# Mutating a minibinder against an alphaproteobacterial metal resistance protein

Target, a metal resistance protein from Alphaproteobacteria: MIRQHSSHPAIITRLKRAEGHLRHVIGMIEAGRRCTEVAIQLQAVERVAATAKRVLIHDHIDHCLGRAGASDRSELHQLAKLL

Starting minibinder, 71 residues: QSAVEILVKVFKEQENPFAGINMVEVYLAANPGITVSDAEIEELGAEFKEEFGASDAEVQDFKEVVKEAAQ

Structure prediction before any mutation:
Amino acid sequence: MIRQHSSHPAIITRLKRAEGHLRHVIGMIEAGRRCTEVAIQLQAVERVAATAKRVLIHDHIDHCLGRAGASDRSELHQLAKLL
Amino acid sequence: QSAVEILVKVFKEQENPFAGINMVEVYLAANPGITVSDAEIEELGAEFKEEFGASDAEVQDFKEVVKEAAQ
């Protein structure tokens, strides 16, 4: 029964936005842009990806807690370490 | 200075719409005192579309990001 989380489209959209921005950062590096400019942009990409990770993990934990039946405690523990 | 003026400046400094959206999100996260009304979100969307030639879908994504980040 558990196949998709309702937040997956929002996570995918956020990751695609990070992907497009990261592609731009790669282009900046190839063009020899200043390290400070590149680092500022790359930091924004990193933050967006980290947010997507947190949403993914929190939604999975919430789904498991709301589901009838046993959750794999080991899996949830491993996911919590990634936060 | 209005929330619209501030955020328009943030995304107009960016070289593509993805960077524009992401830098606005980062700015709002760093400045939690900024509130953005629904009317201001619509105005920001119009400015974003004009600046980047963005599709309606891209503008909607931008507006949703602003709404979530300014909560």

The site on the target is helical apart from R33, which lies in a loop. It combines basic residues (R14, R17, R33, R47), histidines (H21, H24), nonpolar residues (A18, I40, A44, V48), neutral polar residues (T13, Q41, T51) and the acidic E37.

All structures and binding effects here are computed predictions, not measurements. Each mutant is compared with the parent, meaning the best design so far, and all mutations are in the binder.

## 1. A30E

With A30E, predicted binding rises. The starting design cannot be placed reliably on the target, whereas the mutant docks with E30, in helix 2, forming a salt bridge to target R47. The carboxylate probably supplies an anchor that alanine's methyl group cannot. This mutant becomes the parent.

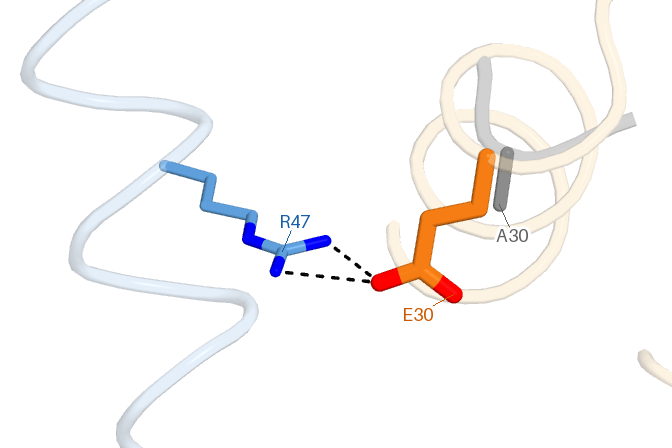
A30E beside target R47, with the old side chain gray, the new one orange and target residues blue. Each close-up shows one of several predicted models, with close polar atoms joined by dashes; the discussion ignores those that don't recur across predictions.

## 2. E30D

Here is the prediction for E30D: binding is up. The salt bridge to target R47 survives on a side chain one methylene shorter, although binder N22 stops resting against target R17. Aspartate may hold the same charge pair with less flexibility to lose. D30 is carried forward.

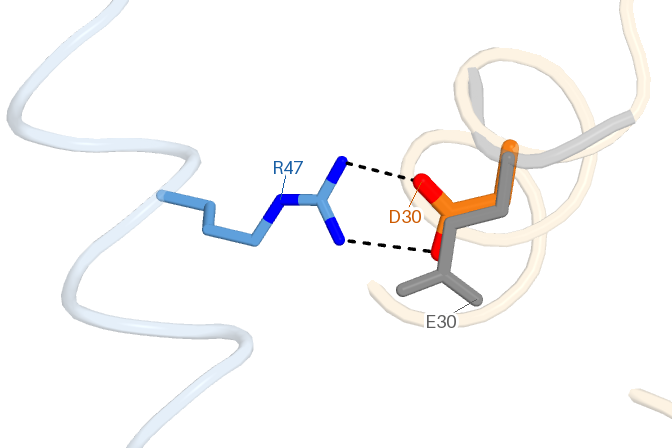
E30D beside target R47.

## 3. N22D

The modelled grip of the N22D mutant neither tightens nor loosens appreciably. In helix 2, N22 hydrogen-bonds to target R17 and H21 and lies against target V48. D22 keeps the H21 bond and V48 contact, presses against R17 and H21, and forms a salt bridge with R17. The cost of stripping water from a carboxylate may cancel that gain. The parent keeps N22.

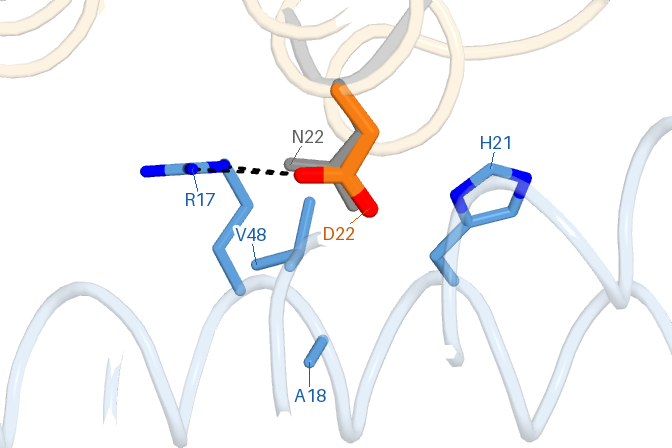
N22D among target R17, A18, H21 and V48.

## 4. N16T

Given N16T, computed binding rises. Loop residue N16 only grazes target H24, while threonine sits against it. The binder also gives up the packing of E15 against target H24 and of F18 against target H21. Threonine's compact, branched side chain may fit the H24 ring well enough to outweigh those losses. T16 joins the parent.

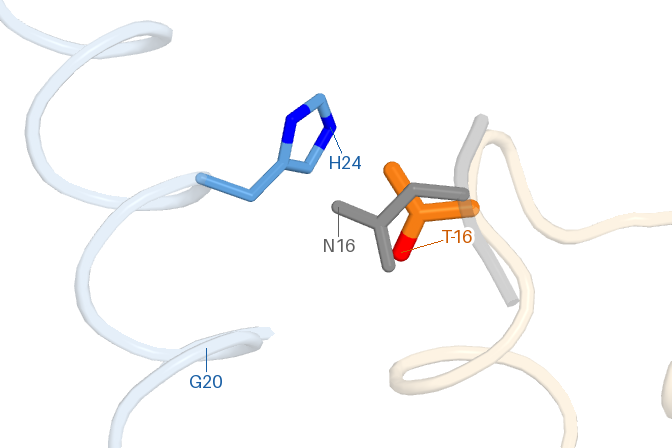
N16T with target G20 and H24.

## 5. N22D

The call for N22D on the T16 parent: predicted binding is down. Aspartate again forms a salt bridge to target R17 while contacting target H21 and V48, and binder F18 regains its contact with H21. These contacts do not explain why the mutation now fares worse, but an added salt bridge evidently need not help. N22 stays.

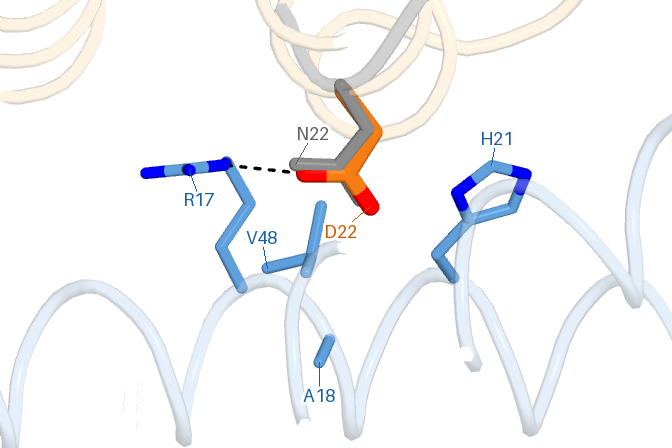
N22D with target R17, A18, H21 and V48.

## 6. Q14E/E15K/M23Q

The predicted grip of the Q14E/E15K/M23Q mutant loosens sharply, and no reliable docking emerges. In the parent's loop, Q14 hydrogen-bonds to target Q41, while E15 hydrogen-bonds to target H24 and pairs with target R33, despite the like charge of target E37 nearby. M23, in helix 2, covers target I40, Q41 and A44.

Lysine could repel R33, and glutamine may be too polar for the patch under M23, but the effects cannot be separated. The parent stands.

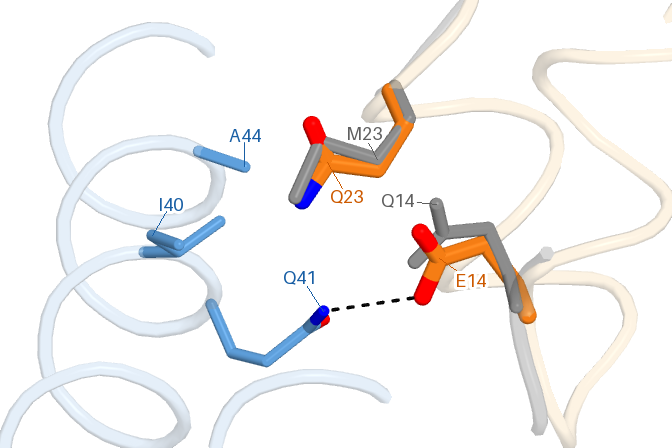
M23Q and Q14E with target I40, Q41 and A44.

## 7. V65Y

With V65Y, modelled binding drops steeply. V65, in helix 4, brushes target R17, and tyrosine makes only glancing contact with target R14 and R17. So small a change in contacts does not explain the loss, though the bulky ring might disturb the binder's own packing. V65 is retained.

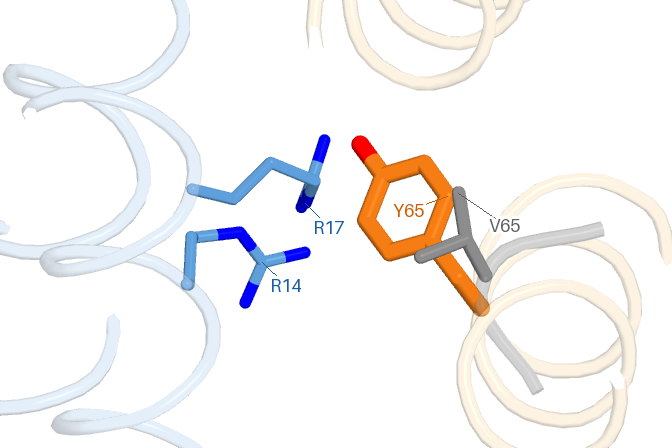
V65Y near target R14 and R17.

## 8. T16Y

Here is the call for T16Y: computed binding is down. Both side chains lean on target H24 from the loop, so contact alone does not distinguish them. Since threonine also outperforms asparagine, the position may prefer a small, branched, partly nonpolar residue. T16 stays.

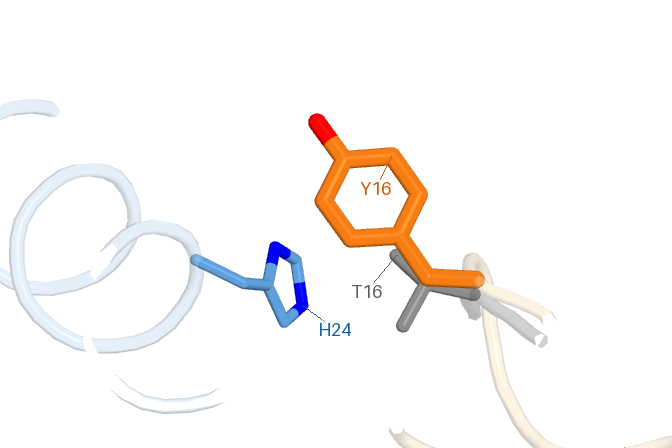
T16Y beside target H24.

## 9. E25L

The grip of the E25L mutant is predicted to loosen greatly. E25, in helix 2, forms salt bridges with target R14 and R17, and with leucine there the binder has no dependable placement. A hydrocarbon side chain presumably leaves these arginines without an important countercharge. The mutation is dropped.

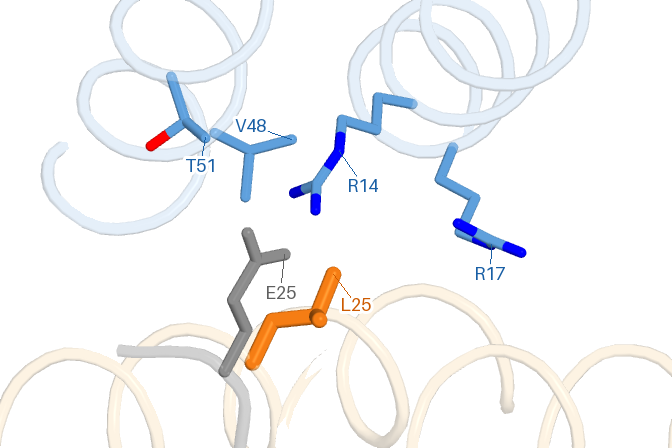
E25L with target R14, R17, V48 and T51.

## 10. E15L/F18Y/E25N

Given E15L/F18Y/E25N, predicted binding falls a long way, and the docking becomes uncertain. The mutant lacks the acids that pair with target R33 (E15) and with target R14 and R17 (E25). It also adds a hydroxyl to F18, which in the parent's helix 2 rests against target R17 and G20. Lost charge pairing would fit the E25L result, but no single mutation can be blamed. None is kept.

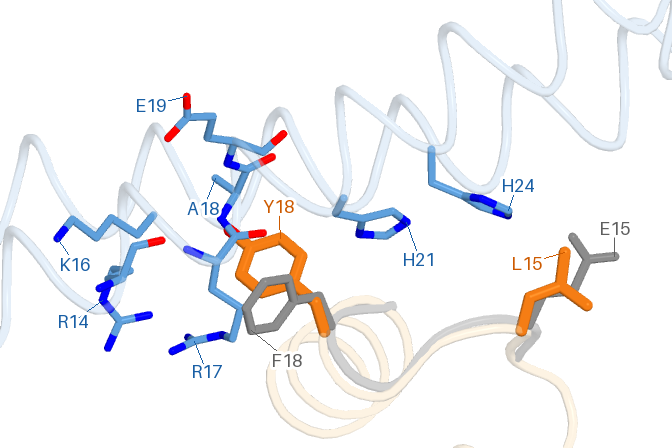
F18Y and E15L laid onto the parent's pose, with target residues including R17, H21 and H24.

## 11. E13K/F18A/Q60E

The prediction for E13K/F18A/Q60E: binding is up. Where the F18 ring lies against target R17 and G20, the binder's new A18 meets target H21. Binder positions 13 (helix 1) and 60 (helix 4) make no lasting target contact before or after. A smaller residue may let helix 2 seat better, but the charge changes could also contribute indirectly. All three are carried forward.

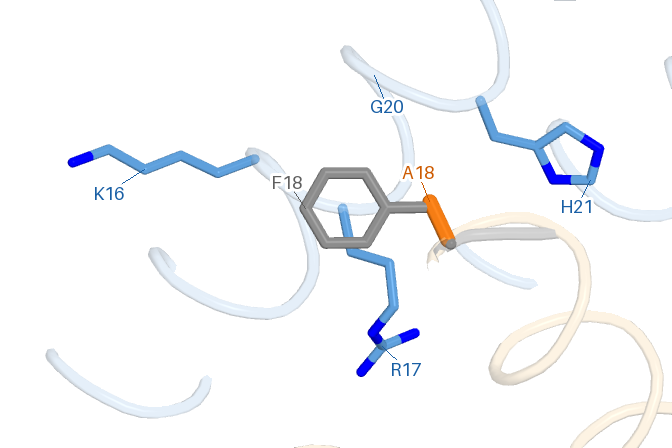
F18A with target K16, R17, G20 and H21.

## 12. A70S

The computed grip of the A70S mutant is about the same. Neither alanine nor serine at this helix 4 position engages the target consistently, so the added hydroxyl probably has no partner there. The parent keeps A70.

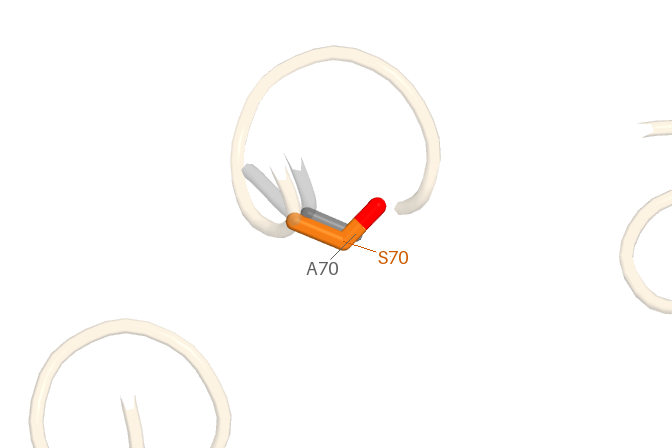
A70S, with no target residue close enough to draw.

## 13. Q14E/E15K/N22D

With Q14E/E15K/N22D, expected binding drops sharply. E14 preserves the hydrogen bond to target Q41. K15 still touches target H24 but loses the hydrogen bond to it and the salt bridge to target R33. D22 pairs with target R17. Elsewhere, binder A18 gains contact with R17, and binder M23 comes away from target I40 and A44.

The losses seem to outweigh both the new salt bridge and the removal of a like charge near target E37. Mutant 6 also carries Q14E and E15K, so their effects remain entangled. The parent is unchanged.

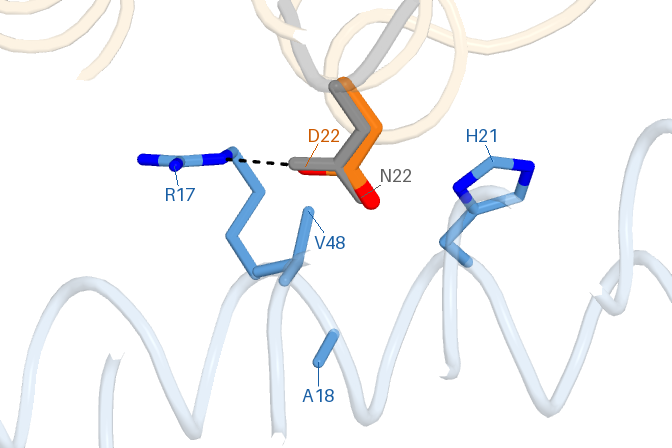
N22D, from the triple mutant, with target R17, A18, H21 and V48.

## 14. E15M/M23I/D61Q

Here is the call for E15M/M23I/D61Q: modelled binding is far down, with no trustworthy bound arrangement. Methionine cannot replace the E15 salt bridge to target R33, and branched isoleucine may fit target I40, Q41 and A44 less well than M23 does. D61, in helix 4, touches target T13 and pairs with target R17 through a charge that glutamine lacks. Any of these could matter, and all are discarded.

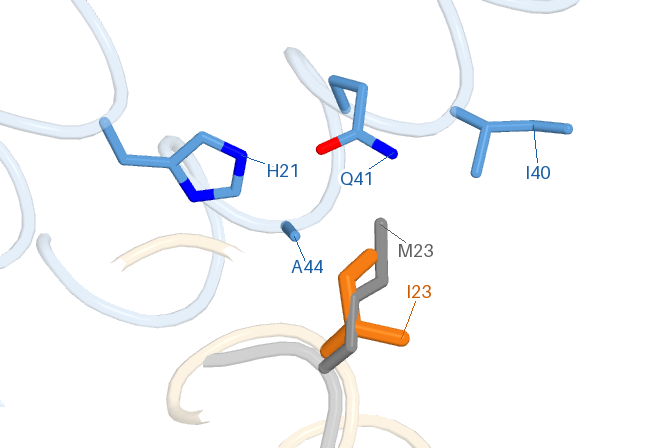
M23I with target H21, I40, Q41 and A44.

## 15. E25R

The predicted grip of the E25R mutant loosens drastically, and its position on the target becomes unclear. A positive charge replaces the acid that bridges target R14 and R17. Repulsion is plausible, but neutral leucine also fares very badly, so the missing carboxylate is the likelier common cause. E25 stays.

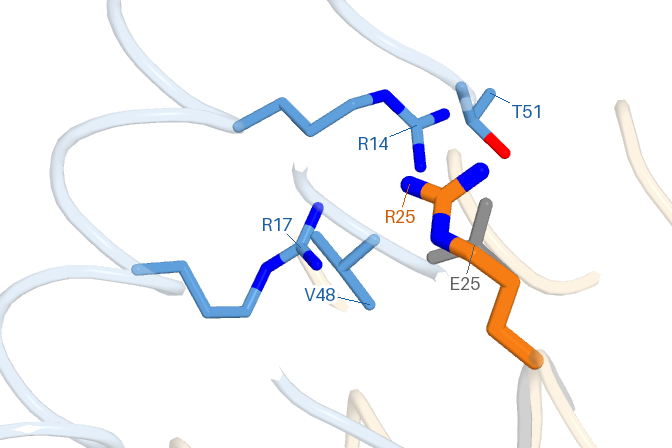
E25R laid onto the parent's pose, with target R14, R17, V48 and T51.

## 16. A69G

Given A69G, computed binding rises. Position 69 lies near the end of helix 4 and has no persistent target contact with either residue, so the interface offers no explanation. G69 is kept.

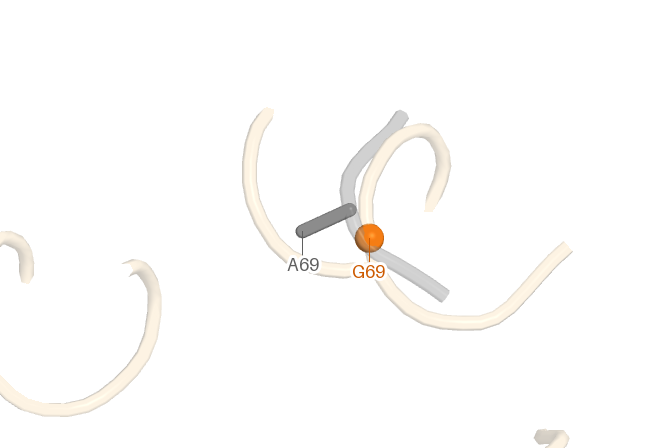
A69G, with no target residue within drawing range.

## The resulting design

Mutant 16 is the best overall. It carries E13K/N16T/F18A/A30D/Q60E/A69G, has a confidently modelled interface and is predicted to bind far better than the starting design.

Final sequence: QSAVEILVKVFKKQETPAAGINMVEVYLADNPGITVSDAEIEELGAEFKEEFGASDAEVEDFKEVVKEGAQ

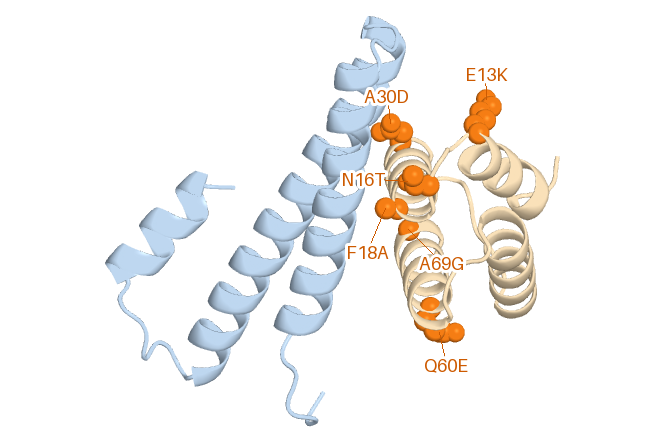
The whole final complex, with the target pale blue, the binder pale orange and side chains that differ from the start as orange spheres.

## What this target wants from a binder

The predictions favor acids facing the target's arginines: E25 against R14 and R17, D30 against R47, E15 against R33, D61 against R17 and E68 against R14. Single mutations support E25 and position 30, where aspartate does better than glutamate. E15 and D61 are changed only in combinations, and E68 is untested.

Between these charges, the favored binder residues are neutral. Threonine suits position 16 against target H24, and asparagine suits position 22, where it hydrogen-bonds to target R17 and H21. Less directly supported are the Q14 hydrogen bond to target Q41 and the nonpolar face of helix 2: A18 and A19 on target H21, I21 on target R17, M23 on target I40, Q41 and A44, and V26 on target A44 and R47.

The predictions argue against removing or reversing the charge at binder position 25, placing tyrosine at 16 or 65, and using the tested combinations that replace E15. They also give no reason to put aspartate at 22, even though it forms a salt bridge there.